# Design review: a minibinder against bacterial holo-[acyl-carrier-protein] synthase

The starting design is a 73-residue minibinder that lays three helices across a largely β-strand face of bacterial holo-[acyl-carrier-protein] synthase.

Target sequence: MLTENNLFIGTDIVEIERIKHSIHNYGVKFLEKIFTPIEIKYCYDKKNCYLHFAGRFAAKESIKKAIFSSKIINQIDFRSIEIVNDSHGVPVVRVNETLKIKNSQLSISHEKKYAVAFALLTI

Starting design: STAEEIAKRMLEAMKEDVKRKERKGDGKAVKKVVNKVLTVKNLLRMLSGAGIDPEPSPAAIEAAIARFRERLQ

Modelled complex:
């Protein structure tokens, strides 16, 4: 039976221009610090890559916030949280198995200025 | 219901980020992007995928979203 005690939530709203400026100022060093090679390739293959980088950043922040609220750890590397799309374009979360996350649900959206993500984890 | 309570928690978690962006004068853009992610379809899919039982009523989720949107005004 699923209860509120094992369910954790994270959200984040990211300004796309902030991501664009970080990439401009720091280039690949910023990208490799935050994103996995799979995520970098996915986002660069998009016409407006900044929208997609901002969406992944918001997703990682959302997942991190949810993990921290569960108190299983208090620090996690952004790159240990990987967002990949399935064959239908639905974002799927991949995290280290040692975190014992049973289920993860993620939604990502964007408009011209902002990206947003919602995460719901069961542990 | 458990599903309605979880939907309220999800909406409340976003509240501080929304308020912060509104203070910068970006309220329209922030509300637009929040409305794109906070849909009955998205919340129902996430709650159902997480195994919430009983399954959430679409009408109850819609009411929770509408109430949250009023609070953002």
């Amino acid at each position: 039976m699923l209860t509120e005690n094992n369910l954790f939530i994270g959200t984040d709203i990211v300004e796309i221009e902030r991501i664009k400026h970080s990439i401009h100022n720091y280039g690949v060093k910023f990208l490799e610090k935050i994103f996995t090679p799979i995520e970098i390739k996915y986002c660069y293959d998009k016409k407006n890559c900044y929208l997609h980088f901002a969406g992944r950043f918001a997703a990682k922040e959302s997942i991190k916030k949810a993990i921290f609220s569960s108190k299983i750890i208090n620090q996690i590397d952004f790159r240990s949280i990987e967002i990949v799309n399935d064959s239908h374009g639905v974002p799927v979360v991949r995290v280290n198995e040692t975190l014992k996350i049973k289920n993860s649900q993620l939604s990502i959206s964007h408009e011209k200025k902002y990206a947003v993500a919602f995460a719901l984890l069961t542990i | 219901s458990t599903a309605e309570e979880i939907a309220k928690r999800m909406l409340e978690a976003m509240k501080e980020d929304v308020k912060r962006k509104e203070r910068k004068g970006d309220g329209k853009a922030v509300k637009k992007v929040v409305n794109k992610v906070l849909t009955v379809k998205n919340l129902l899919r996430m709650l159902s995928g997480a195994g919430i039982d009983p399954e959430p009523s679409p009408a109850a989720i819609e009411a929770a979203i509408a109430r949250f949107r009023e609070r953002l005004q």

Binder helix 1 runs along target Leu7, Ile9, Thr11 and Ile13. Helix 2 covers target Tyr114, Val116 and the neighbouring loop, while helix 3 rests on target Gln105, Phe118 and Leu120. All structures and effects on binding described here are computed, not measured. Each trial makes one or more replacements in the parent, the best binder so far.

## 1. Alanine 50 to glutamate

Binder Ala50, in helix 3, sits against target Leu120. With glutamate there, the design scores far below the parent and has no reliably predicted placement. A larger, charged side chain probably fits poorly against the leucine, where it would shed water without compensation.

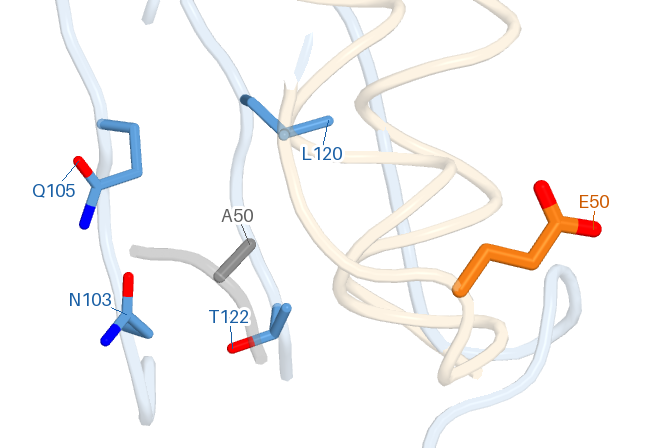
Alanine 50 (old side chain, gray) to glutamate (new, orange), overlaid on the parent's pose near target Gln105 and Leu120 (blue). Each close-up shows one of several predicted models, with close polar atoms joined by dashes; the text counts only contacts that most of the models share.

## 2. Lysine 8 to glutamate, alanine 50 to glutamate

Binder Lys8, in helix 1, has no consistent target partner, while Ala50 touches target Leu120. Predicted binding is far weaker, and no dependable binding mode emerges. Glutamate 50 does this alone, so the replacement at position 8 evidently offers no rescue.

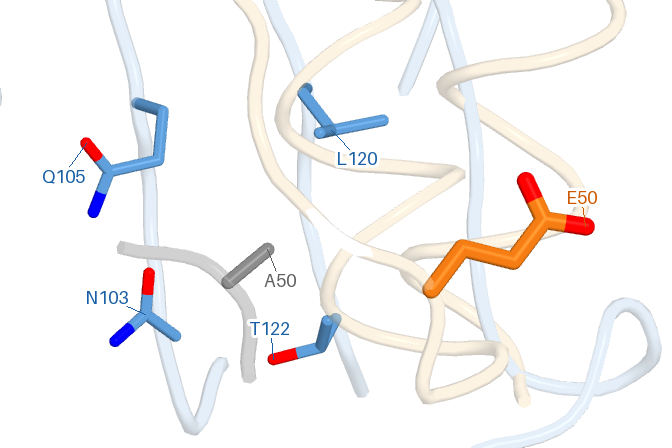
Alanine 50 to glutamate, overlaid on the parent's pose beside target Leu120 and Thr122.

## 3. Aspartate 17 to glutamate, alanine 50 to glutamate

Binder Asp17, in helix 1, touches target Ile13 and forms a salt bridge with target Lys65, close to the like-charged target Asp12. Binder Ala50 meets target Leu120. The double replacement ranks far lower, with its position on the target uncertain. Glutamate 50 is again the likely cause and obscures any effect at position 17.

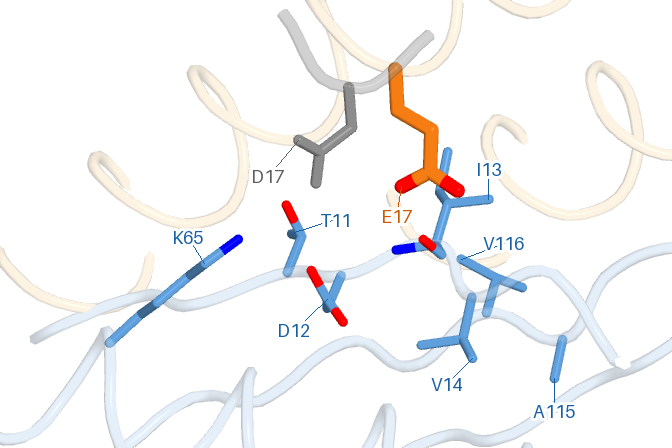
Aspartate 17 to glutamate, overlaid on the parent's pose near target Asp12, Ile13 and Lys65.

## 4. Aspartate 17 to glutamate

Binder Asp17, the partner of target Ile13 and Lys65, now changes alone. The replacement is predicted to be beneficial, and this design becomes the parent.

Glu17 keeps the salt bridge, adds packing against target Thr11 and Asp12, and hydrogen-bonds to the backbone of target Ile13. The extra methylene probably supplies the reach for these contacts. That appears to outweigh the continuing repulsion from target Asp12 and a new approach of binder Arg20 to target Lys65.

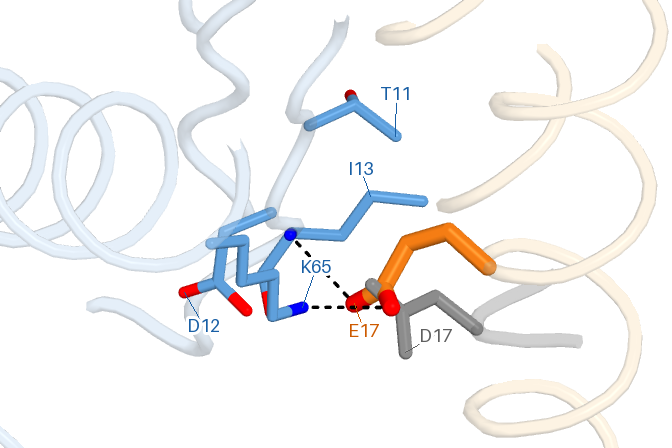
Aspartate 17 to glutamate, with target Thr11, Asp12, Ile13 and Lys65.

## 5. Valine 37 to alanine

Binder Val37, in helix 2, lies against target Ser107, Ile108, Ser109 and Val116. Alanine is predicted to be neutral, and the parent stays. The smaller residue only grazes target Ser109 and Val116. Nearby adjustments may compensate, including a new hydrogen bond from binder Asn42 to target Ser107.

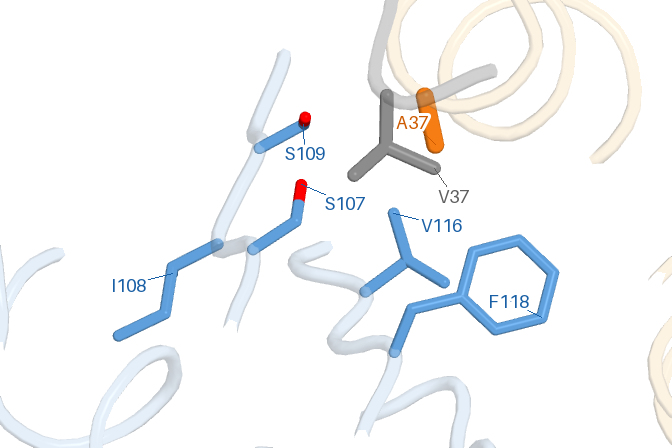
Valine 37 to alanine, with target Ser107, Ser109 and Val116.

## 6. Lysine 24 to arginine

Binder Lys24, in helix 1, makes no lasting contact with the target. The variant ranks level with the parent and is not kept. Arginine finds no partner either, as might be expected of a charge-preserving exchange outside the interface.

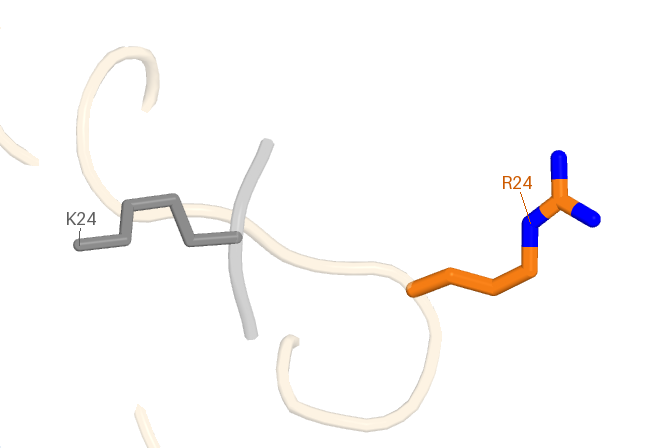
Lysine 24 to arginine, with the parent overlaid on the new pose and no target residue close enough to draw.

## 7. Methionine 46 to phenylalanine

Binder Met46, in helix 3, spreads over target Gln105, Leu106, Phe118 and Ala119. Predicted binding is weaker with phenylalanine. The ring keeps those neighbours and adds target Ser107 and Leu120, but binder Met14 loses target Phe118, and binder Lys32 loses target Glu111. A rigid ring may disturb the seating of the other helices where flexible methionine adapts.

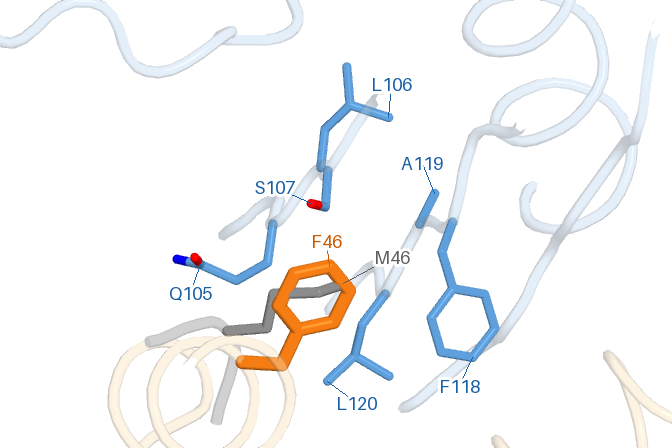
Methionine 46 to phenylalanine, with target Gln105, Phe118 and Leu120.

## 8. Asparagine 42 to leucine

In the parent, Asn42 of helix 3 rests against target Ser107. The leucine variant scores far below it and cannot be placed with confidence. Leucine is similar in size but cannot hydrogen-bond through its side chain, so it may cover the serine hydroxyl without satisfying it.

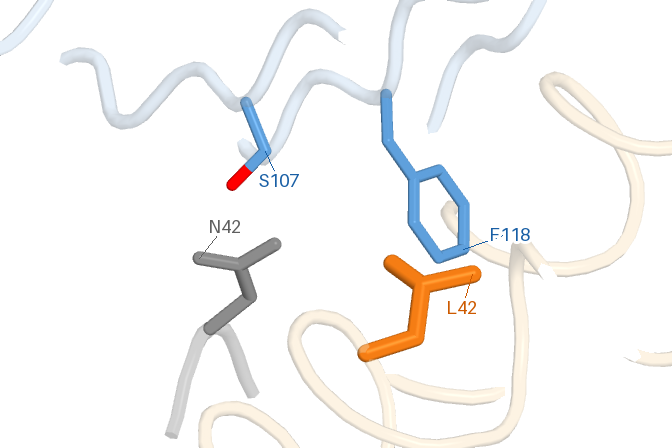
Asparagine 42 to leucine, overlaid on the parent's pose near target Ser107 and Phe118.

## 9. Lysine 21 to phenylalanine

Binder Lys21, in helix 1, touches target Ile13 and hydrogen-bonds to its backbone, near the positive target Arg18. The replacement is predicted to be tolerated, without gain, and lysine stays. Phenylalanine contacts target Ile13 and Tyr114. Added nonpolar packing and relief from repulsion plausibly balance the lost hydrogen bond.

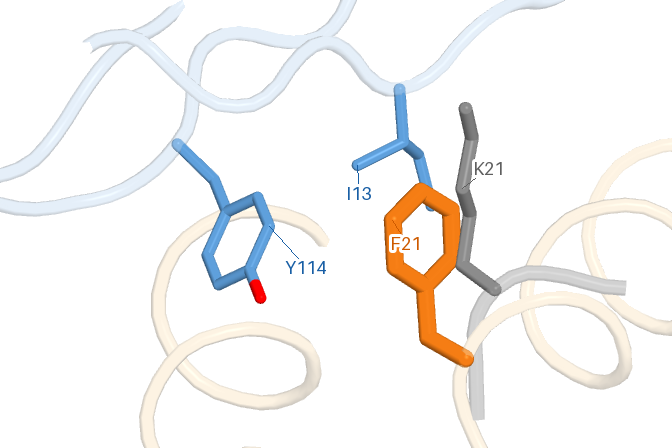
Lysine 21 to phenylalanine, with target Ile13 and Tyr114.

## 10. Aspartate 26 to asparagine, arginine 45 to leucine

Binder Asp26, in a loop, forms a salt bridge with target Lys113 and leans on target Tyr114. Binder Arg45, in helix 3, touches target Val90 and hydrogen-bonds to target Ser107 and the Leu106 backbone. Together the replacements are predicted to be severely damaging. Neither new residue holds a target contact. Losing polar attachments at two separate sites may explain the drop, but their shares cannot be separated.

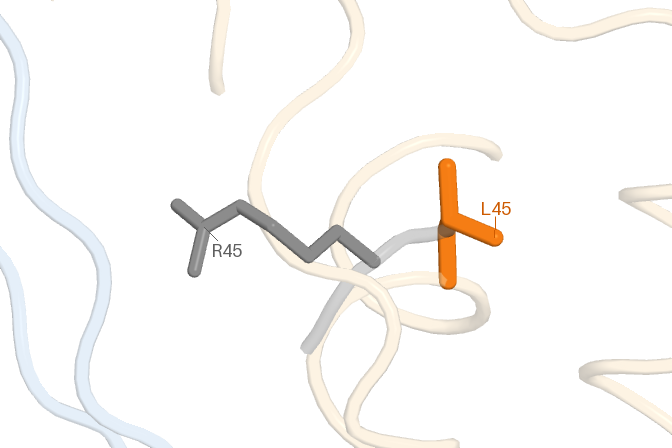
Arginine 45 to leucine, with the parent overlaid on the new pose and no target residue close enough to draw.

## 11. Glutamate 17 to glutamine, arginine 45 to glutamate

Binder Glu17 pairs with target Lys65 and bonds to the target Ile13 backbone, while binder Arg45 reaches target Val90, Leu106 and Ser107. This variant ranks lower than the parent. Gln17 only brushes its neighbours, Glu45 has no stable partner, and the binder shifts, losing helix 1 contacts with target Leu7. The missing salt bridge may contribute, although neither replacement is tested alone.

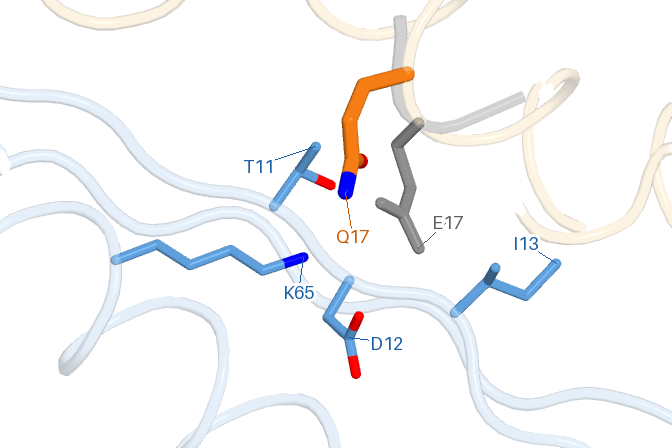
Glutamate 17 to glutamine, with target Thr11, Asp12, Ile13 and Lys65.

## 12. Leucine 43 to isoleucine

Binder Leu43, in helix 3, contacts target Phe118. Predicted binding is essentially unchanged, so leucine remains. Isoleucine hardly reaches the ring, but other binder residues also cover it, which may make the loss affordable.

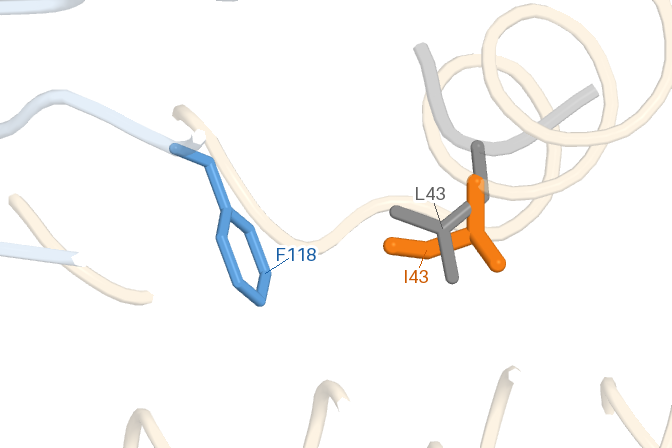
Leucine 43 to isoleucine, with target Phe118.

## 13. Glutamate 5 to isoleucine, arginine 45 to aspartate

Binder Glu5, in helix 1, lies near the like-charged target Glu4, and binder Arg45 engages target Val90, Leu106 and Ser107. The pair scores about even with the parent and is not adopted. Ile5 just skims target Glu4, as Asp45 does target Gln105. Reduced repulsion could offset the lost arginine contacts, or those contacts may simply matter little.

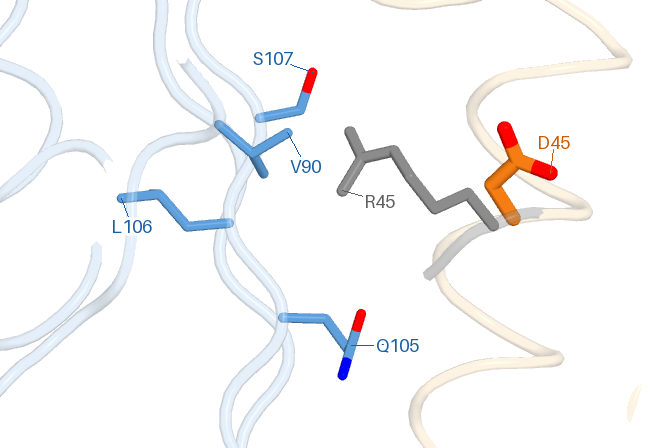
Arginine 45 to aspartate, with target Val90, Gln105, Leu106 and Ser107.

## 14. Isoleucine 6 to valine, lysine 8 to glutamate

In binder helix 1, Ile6 rests on target Leu7, while Lys8 has no regular partner. The variant scores above the parent, and both replacements are carried forward.

Val6 touches target Leu7 and Leu120, and binder Met10 and Ala50 also gain contact with the latter. Glu8 stays unengaged. The smaller valine may let this hydrophobic cluster close up, while glutamate could act through helix stability or overall charge. Neither can be credited alone.

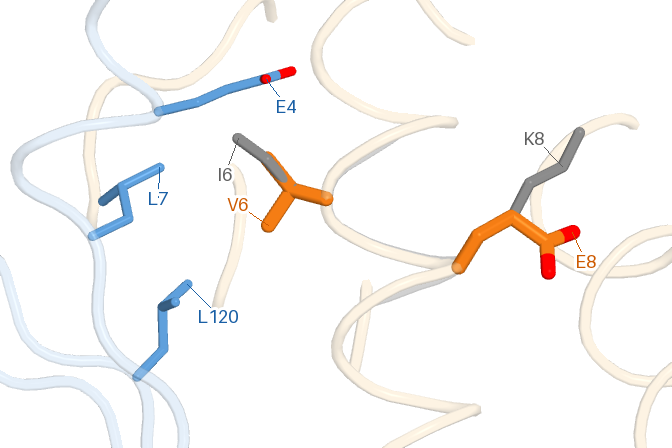
Isoleucine 6 to valine and lysine 8 to glutamate, with target Glu4, Leu7 and Leu120.

## 15. Glutamate 5 to valine, glycine 49 to alanine

Binder Glu5 is still near target Glu4, and the backbone of binder Gly49, in helix 3, hydrogen-bonds to target Asn103 and Gln105. The combination is predicted to be neutral and is not retained. Val5 lies against target Glu4, while Ala49 keeps the bond to target Asn103 but trades the other for packing. Binder Ala50 loses target Leu120, so small gains and losses may cancel.

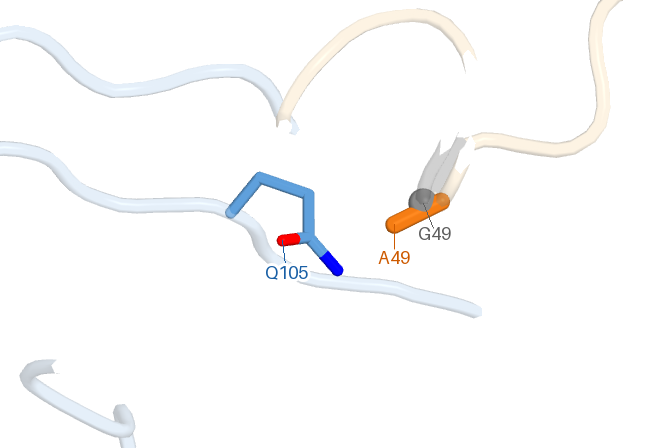
Glycine 49 to alanine, with target Gln105.

## 16. Valine 30 to isoleucine

Binder Val30, in helix 2, sits against target Tyr114. The variant ranks alongside the parent, which stands. Isoleucine meets the same ring, and its extra carbon apparently finds nothing further to cover.

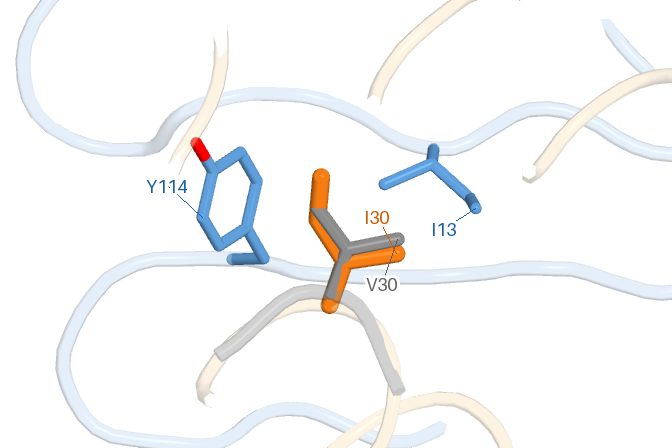
Valine 30 to isoleucine, with target Ile13 and Tyr114.

## 17. Arginine 45 to threonine, leucine 47 to tryptophan

Binder Arg45 contacts target Val90, Leu106 and Ser107, while Leu47, in the same helix, lightly touches target Leu120. Predicted binding is far weaker. Thr45 scarcely reaches target Gln105, and Trp47 makes no persistent contact. Binder Met10 also loses target Leu120, and binder Glu17 loses its bond to the target Ile13 backbone. The bulky tryptophan may distort the helical bundle, but its effect is not isolated.

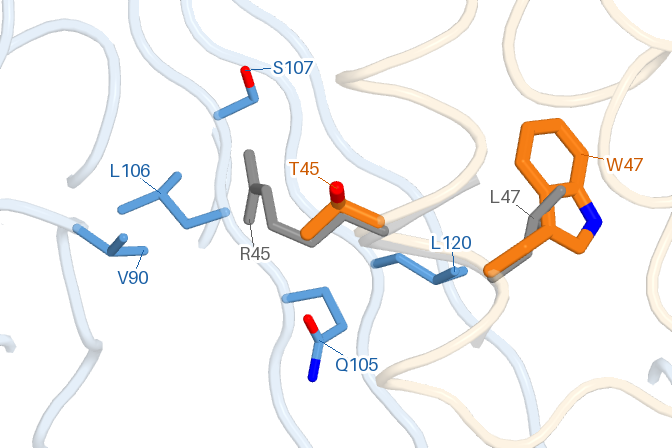
Arginine 45 to threonine and leucine 47 to tryptophan, with target Val90, Gln105, Ser107 and Leu120.

## The final design and what the target favors

The best design comes from trial 14 and carries isoleucine 6 to valine, lysine 8 to glutamate and aspartate 17 to glutamate. It ranks far higher than the start, with a confidently predicted interface.

Final design: STAEEVAERMLEAMKEEVKRKERKGDGKAVKKVVNKVLTVKNLLRMLSGAGIDPEPSPAAIEAAIARFRERLQ

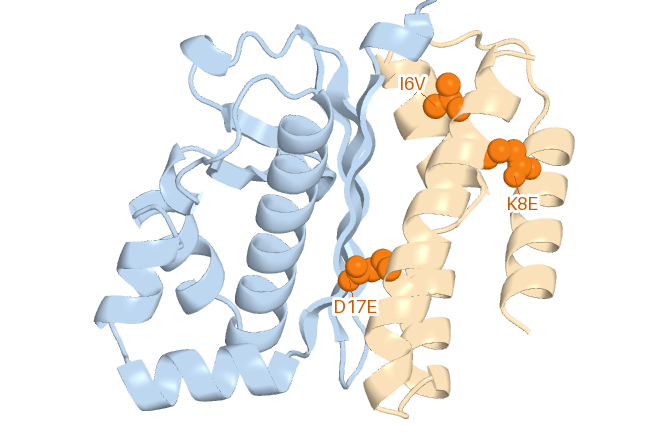
The final complex, with the target pale blue, the binder pale orange and side chains that differ from the start as orange spheres.

The predictions favor a hydrophobic centre of aliphatic and flexible side chains. Binder Val6, Met10 and Ala50 gather around target Leu120, and binder Met14, Leu38, Leu43 and Met46 cover target Phe118. Binder Val30 and Val33 meet target Tyr114. Several of these positions are untested, so their roles rest on modelled contacts alone.

At the polar edges, the clearest preference is for glutamate at binder position 17, long enough to reach both target Lys65 and the target Ile13 backbone. Polar Asn42 is favored over leucine, and keeping binder Asp26 opposite target Lys113 is prudent. Binder Arg45 is a reasonable default, though one paired replacement removes it without predicted cost. Binder positions 5, 21, 24, 30, 37, 43 and 49 accept the alternatives tried, without gain.

The predictions argue against glutamate at binder position 50, leucine at 42 and phenylalanine at 46. With less certainty, because these appear only in pairs, they also discourage tryptophan at 47 and removing the negative charge at 17 or 26.